The target is elongation factor P, a bacterial translation factor that helps ribosomes get through runs of proline. The binder is a nanobody (VHH), numbered sequentially along its chain and not by an antibody scheme.

Target sequence: MAIKAIDLRRGMAVNHKEGIWICVDNQKVAKGNWRSYQVIQLKNIKTGQLIEDRFRTDEGFEQAILDRKPMEYLFTEGTNAILMDTDSYEQIPLDMELLGDAKKFLQPNIEIMVALLDGVPVTAEMPNTVELKVIDTPPEVKGATVTNVGKEAKCEGGAVVKVPQFIKIGETIRIDTRTGEYTGRAN

Starting nanobody: EVQLVESGGGLVQPGGSLRLSCAASGRTFSALNMGWFRQAPGQEREFVALIRRNGKRTDYSDSAKGRFTISRDNAKNTVYLQMNSLKPEDTGVYFCAAIDYYEFGRAYWGQGTQVTVSS

The site is built mostly from strands, including target residues E72 to E77, M84, Y89, Q91, N109, K133, I135 and G158. Loops add S88, L106 to P108, E156 and G157. All structures and binding effects here are computed, and none is measured.

Each design is compared with the parent sequence, meaning the best one so far. At first that is the starting nanobody, which the model cannot place on the target with confidence.

Our model estimates that Y101R, in the binder's CDR3, diminishes binding. The edit trades an aromatic ring for a long, positively charged side chain. Neither version settles into a reliable pose, so there are no contacts to explain the drop.

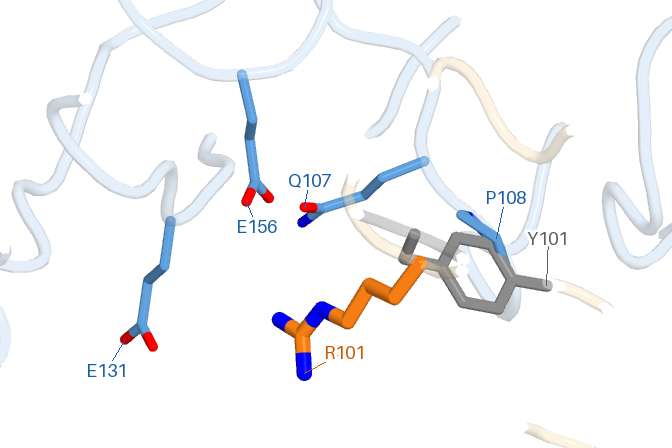
Y101R near target Q107, P108, E131 and E156, with the old binder overlaid on the new pose (old side chain gray, new one orange, target residues blue). Each close-up shows one of several predicted models, with close polar atoms joined by dashes; the description keeps to bonds found in a majority of the models.

The I99V/Y101K change seems to hurt predicted binding. It shortens one CDR3 side chain by a carbon and tries a different positive charge at 101. The placement stays uncertain, and the two effects can't be separated.

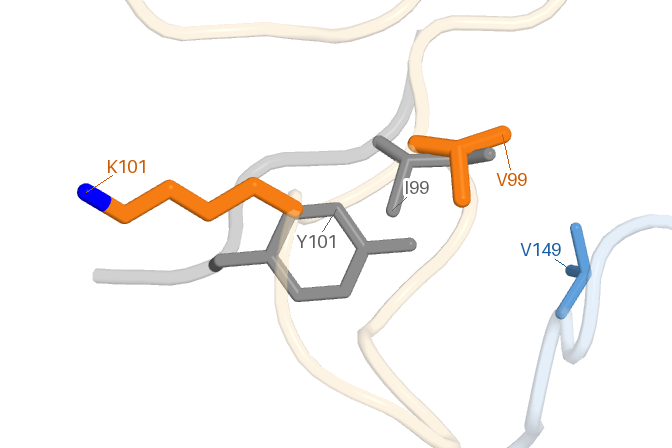
I99V/Y101K near target V149, with the old binder overlaid on the new pose.

There is reason to expect that Y101R/G105L makes binding weaker. Along with the arginine, CDR3 gets a bulky leucine in place of a flexible glycine. Again, no dependable interface emerges to interpret.

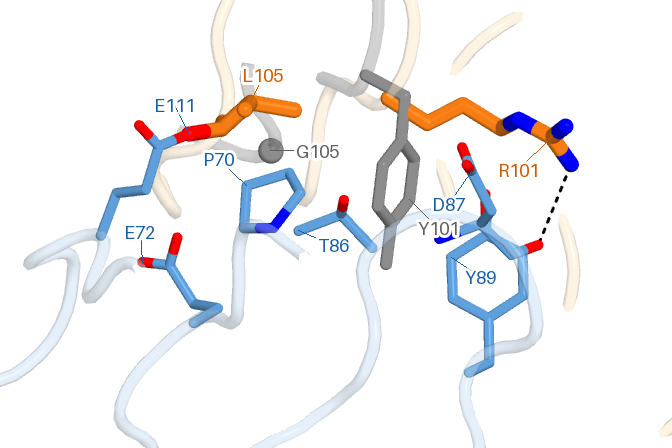
Y101R/G105L near target P70, E72, Y89 and E111, with the old binder overlaid on the new pose.

The I99A/Y101R variant, set against the parent sequence, is predicted to be a weaker binder. Alanine strips most of the hydrophobic side chain from 99, and the pose remains unresolved. Every design so far puts a positive charge at 101, which suggests that it is a poor fit there, though only arginine has been tested alone.

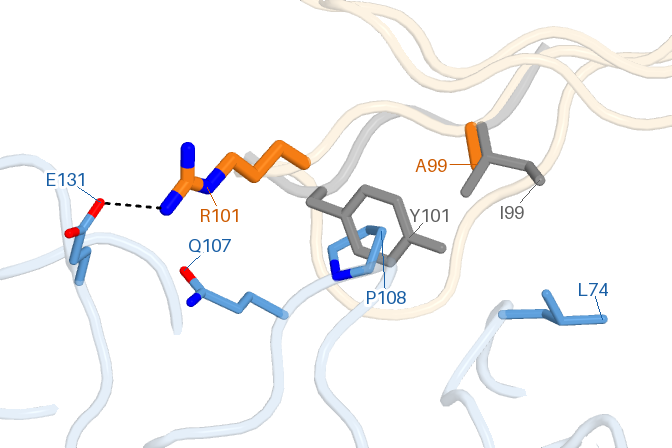
I99A/Y101R near target L74, Q107, P108 and E131, with the old binder overlaid on the new pose.

When R52K is introduced into CDR2, modelled binding declines. Lysine keeps the charge but offers fewer hydrogen-bonding options than arginine. With no trustworthy pose on either side, I can't say whether that is the cause. The starting nanobody remains the parent sequence.

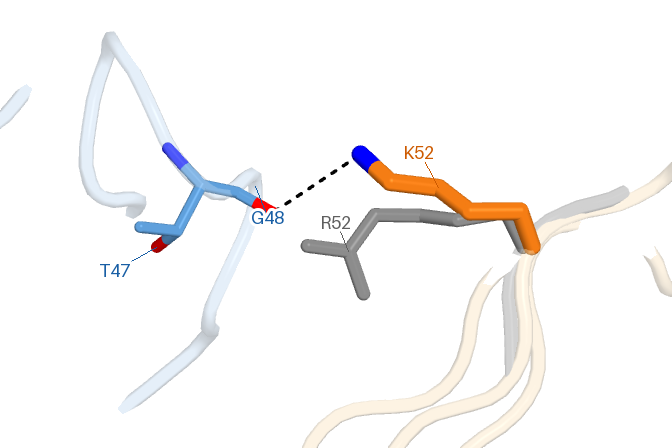
R52K near target T47 and G48, with the old binder overlaid on the new pose.

Our model estimates that Y101L/Y102I boosts binding. With the two CDR3 tyrosines replaced by smaller aliphatic residues, the nanobody takes up a defined pose. Binder L101 rests against target P108 and makes a backbone hydrogen bond to Q107. Both L101 and I102 also hydrogen-bond to target G157, main chain to main chain.

Leucine suits the nonpolar ring of a proline, and the smaller side chains plausibly let the loop get close enough for its backbone to pair with the target. The credit belongs to the two edits together, and both go into the parent sequence.

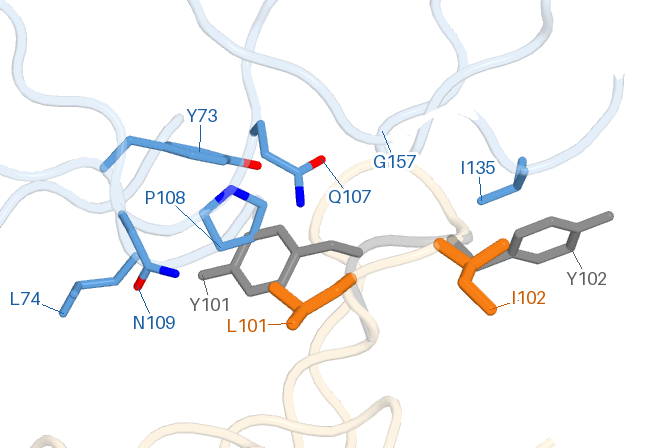
Y101L/Y102I with target Y73, L74, Q107, P108, N109, I135 and G157.

The L101I/G105Q change seems to hurt in the prediction, and the pose becomes uncertain. In the parent sequence, binder L101 touches target Q107, P108 and G157, while binder G105 makes a backbone hydrogen bond with target T76. Isoleucine branches closer to the main chain than leucine, and glutamine adds a side chain where there was none. Either could disturb a loop that binds through its backbone.

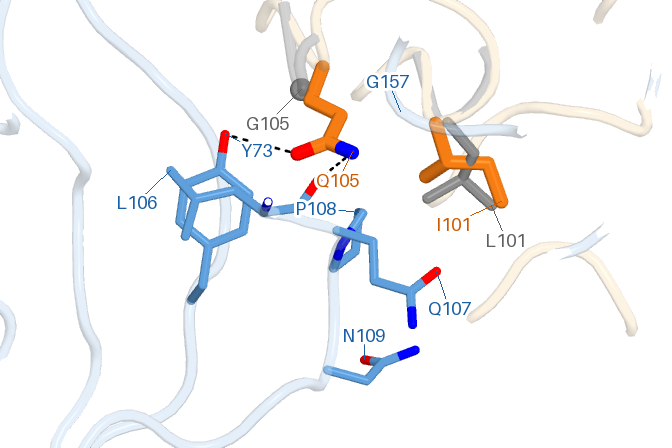
L101I/G105Q with target Y73, L106, Q107, P108, N109 and G157.

There is reason to expect that R52L/R53Y makes binding much weaker. In the parent sequence, binder R52 forms a salt bridge with target E72 and a hydrogen bond to N109, and binder R53 forms a salt bridge with E156. Leucine and tyrosine can't supply those charge pairs, and the model no longer finds a convincing pose. At least one of these arginines probably helps anchor CDR2.

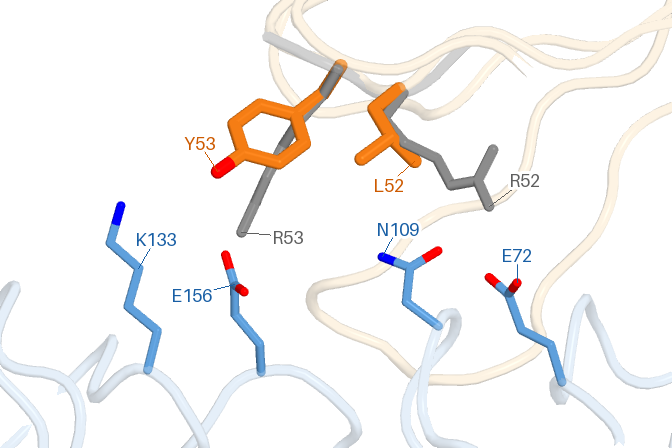
R52L/R53Y laid onto the parent sequence's pose, with target E72, N109, K133 and E156.

The N54S/F104G variant, compared with the parent sequence, is predicted to be a stronger binder. Position 54 in CDR2 makes no lasting contact as either asparagine or serine. In CDR3, F104 lies against target G158 and makes a backbone hydrogen bond to target Y73. Glycine gives up the packing and keeps the hydrogen bond.

Losing a contact doesn't explain a gain. Glycine may let the loop sit with less strain, but the serine could also contribute indirectly. Both edits are carried forward.

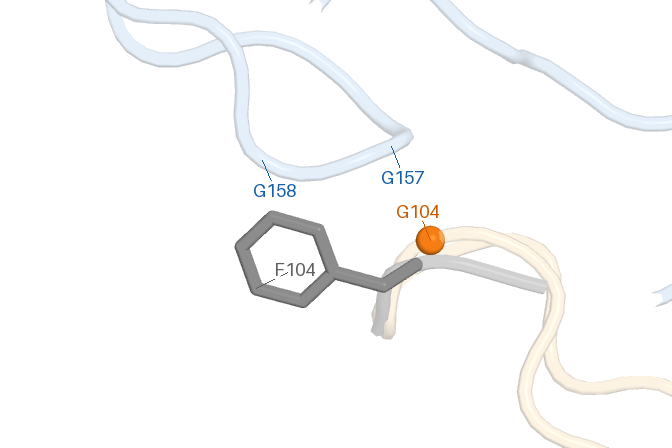
The F104G edit with target G157 and G158.

When N33S is introduced into CDR1, predicted binding declines sharply. Binder N33 hydrogen-bonds to target N109, and with serine the whole pose becomes unreliable. Serine is still polar, but it is shorter and lacks the amide that can both donate and accept hydrogen bonds, so it probably can't make the same connection. As a lone edit, this is good evidence that N33 matters in the model.

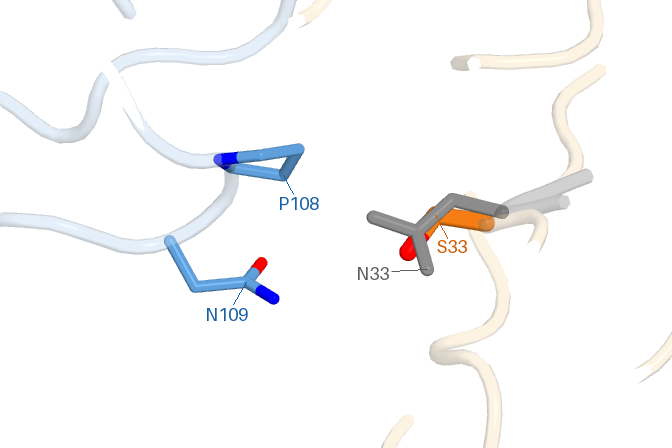
N33S with target P108 and N109.

Our model estimates that L50M/R57Y greatly diminishes binding. In the parent sequence's CDR2, L50 only grazes target L74, while R57 forms another salt bridge to target E72. The variant has no clear placement. The missing charge is a tempting explanation, but the bulk of tyrosine or the longer methionine could equally be responsible.

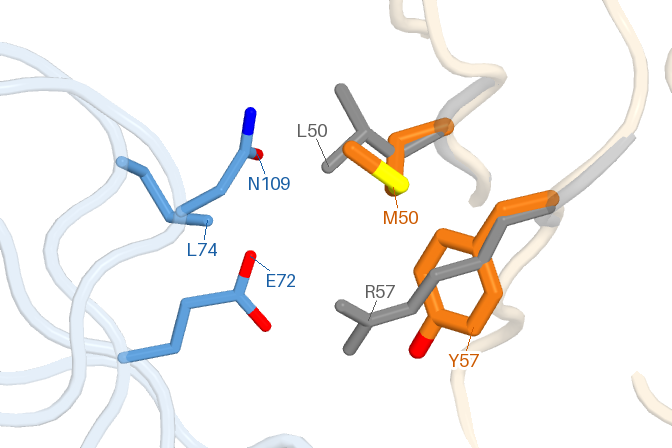
L50M/R57Y laid onto the parent sequence's pose, with target E72, L74 and N109.

The T28D change seems to help predicted binding. This CDR1 position has no consistent contact with the target before or after, and elsewhere binder framework residue F37 loses its packing against target Q91. The contacts therefore don't account for the gain. An effect of the new negative charge on the shape of CDR1 is possible, but only a guess. T28D joins the parent sequence.

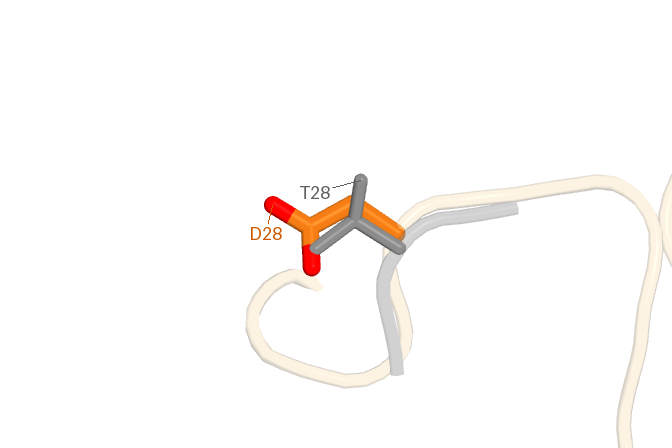
T28D, with no target residue close enough to be drawn.

There is reason to expect that I102L makes binding weaker. In the current parent sequence, binder I102 sits against target I135 and E156 and keeps its backbone hydrogen bond with G157. Leucine preserves both side-chain contacts but loses the hydrogen bond. The two residues are isomers, so the likely issue is how their shapes position the main chain.

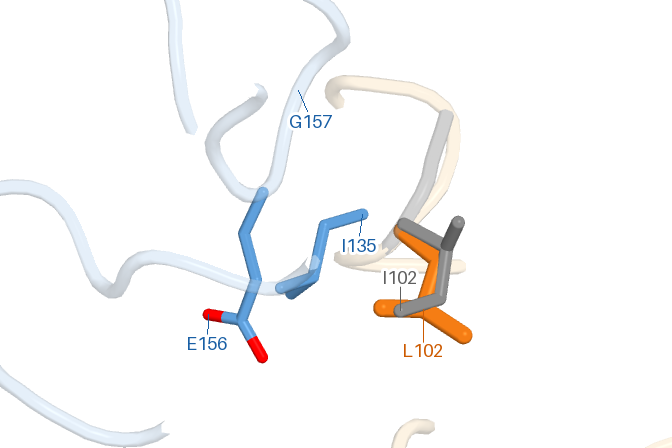
I102L with target I135, E156 and G157.

The R57I/I102V variant, set against the parent sequence, is predicted to be about an equivalent binder. Binder position 57 loses its salt bridge to target E72, and binder R52 goes from hydrogen-bonding with target N109 to simply packing against it. V102 no longer reaches target I135 or E156, but it retains the backbone bond to G157.

Unless the edits offset each other, both the R57 salt bridge and the packing at 102 are dispensable. That also makes lost charge alone an unlikely explanation for the L50M/R57Y result. The parent sequence stays as it is.

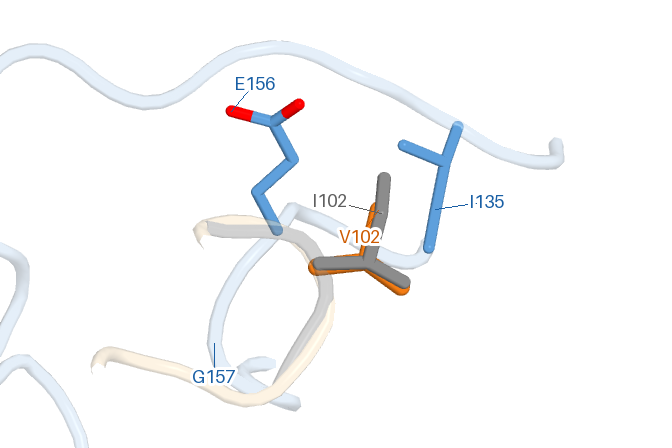
The I102V edit with target I135, E156 and G157.

When G104I is introduced, modelled binding falls steeply. Isoleucine gains a contact with target L106, but position 104 loses its backbone hydrogen bond to target Y73, and binder L101 loses its own to Q107. Size alone is unlikely to be the problem, since phenylalanine at 104 keeps the Y73 bond. More probably, isoleucine's branch next to the main chain forces the loop into a different shape, for which the new hydrophobic contact is poor compensation.

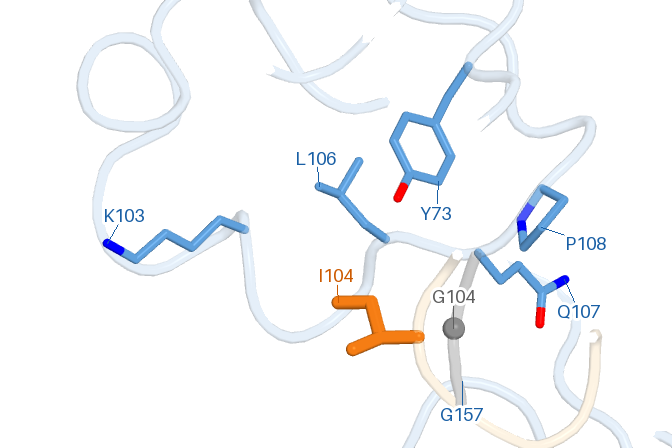
G104I with target Y73, K103, L106, Q107, P108 and G157.

Our model estimates that A31D/I102D leaves binding about the same. Position 31 in CDR1 goes from no regular contact to placing a negative charge near target E156. D102 also sits near that glutamate and gives up isoleucine's packing, while binder F47 loses contact with target M84.

All of that looks unfavorable, so the contacts don't fully explain the result. D102 does keep the backbone bond to target G157, which fits the idea that the main chain matters most here. Neither edit is kept.

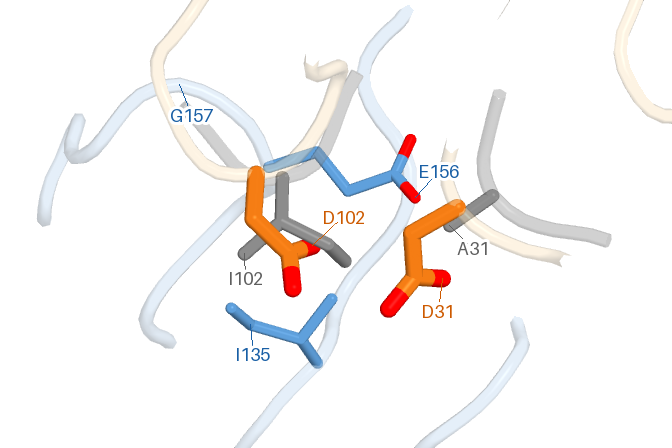
A31D/I102D with target I135, E156 and G157.

The I102D/A107T change seems to hurt predicted binding badly, leaving no credible pose. In the parent sequence, binder I102 contacts target I135, E156 and G157, and binder A107 in CDR3 tucks against target F75. Since D102 is tolerated alongside A31D, suspicion falls on threonine, which is larger and more polar than alanine and may fit poorly against the ring. A107T is not tested alone, though, so the combination could be at fault.

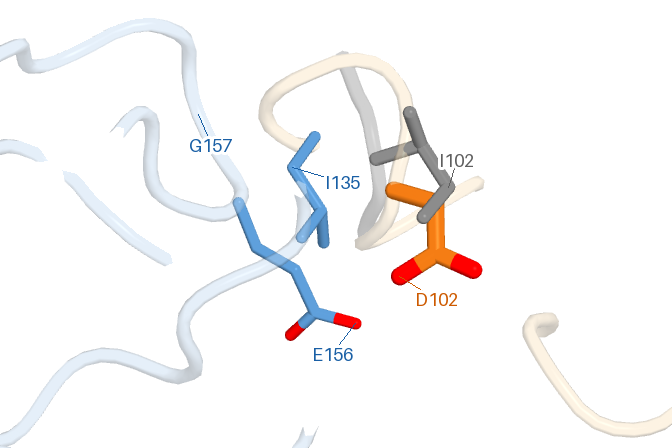
The I102D edit laid onto the parent sequence's pose, with target I135, E156 and G157.

There is reason to expect that R52S/R53Q makes binding far weaker. The pose turns uncertain once binder R52's links to target E72 and N109 and binder R53's salt bridge to E156 are removed. R53 also lies near the like-charged target K133, but relieving that repulsion doesn't rescue the design. Polar replacements fail here as the more hydrophobic ones do, pointing to a need for charge and reach in at least one of the two positions.

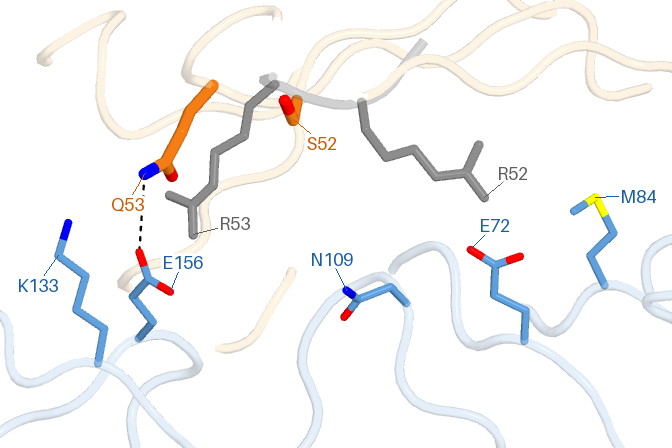
R52S/R53Q with target E72, M84, N109, K133 and E156.

The best design overall carries T28D/N54S/Y101L/Y102I/F104G. It is predicted to bind far better than the starting nanobody, although its modelled interface is only moderately confident.

Final sequence: EVQLVESGGGLVQPGGSLRLSCAASGRDFSALNMGWFRQAPGQEREFVALIRRSGKRTDYSDSAKGRFTISRDNAKNTVYLQMNSLKPEDTGVYFCAAIDLIEGGRAYWGQGTQVTVSS

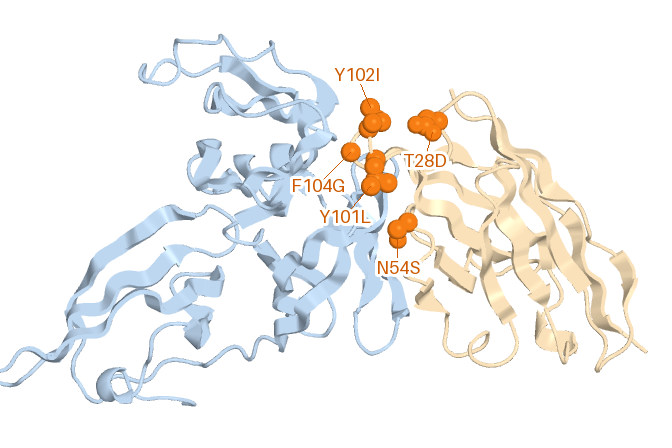
The whole final complex, with the target pale blue, the binder pale orange and the side chains that differ from the start as orange spheres.

For this target, the predictions favor a CDR3 that binds largely through its backbone, with binder positions 101, 102, 104 and 105 hydrogen-bonding to target Q107, G157, Y73 and T76, respectively. The preferred side chains are leucine at 101 against target P108, isoleucine at 102, and glycine at 104 and 105. Position 102 can accept valine or aspartate in some combinations, where the G157 bond survives.

Beside that loop, the predictions favor asparagine at binder 33 for target N109, and arginines at 52 and 53 for E72 and E156. R57 looks more negotiable. The final model also has nonpolar binder residues F37, I99, A107 and W109 around target F75, binder F47 against M84 and Q91, and binder R45 paired with E77, though none of these is tested alone. D28 and S54 come with predicted gains but have no steady contact.

The predictions argue against shortening N33, removing both arginines at 52 and 53, and putting a positive charge at 101, leucine at 102 or isoleucine at 104. L50M/R57Y, L101I/G105Q and I102D/A107T are also unfavorable as pairs. Above all, avoid trading a CDR3 backbone hydrogen bond for extra side-chain packing.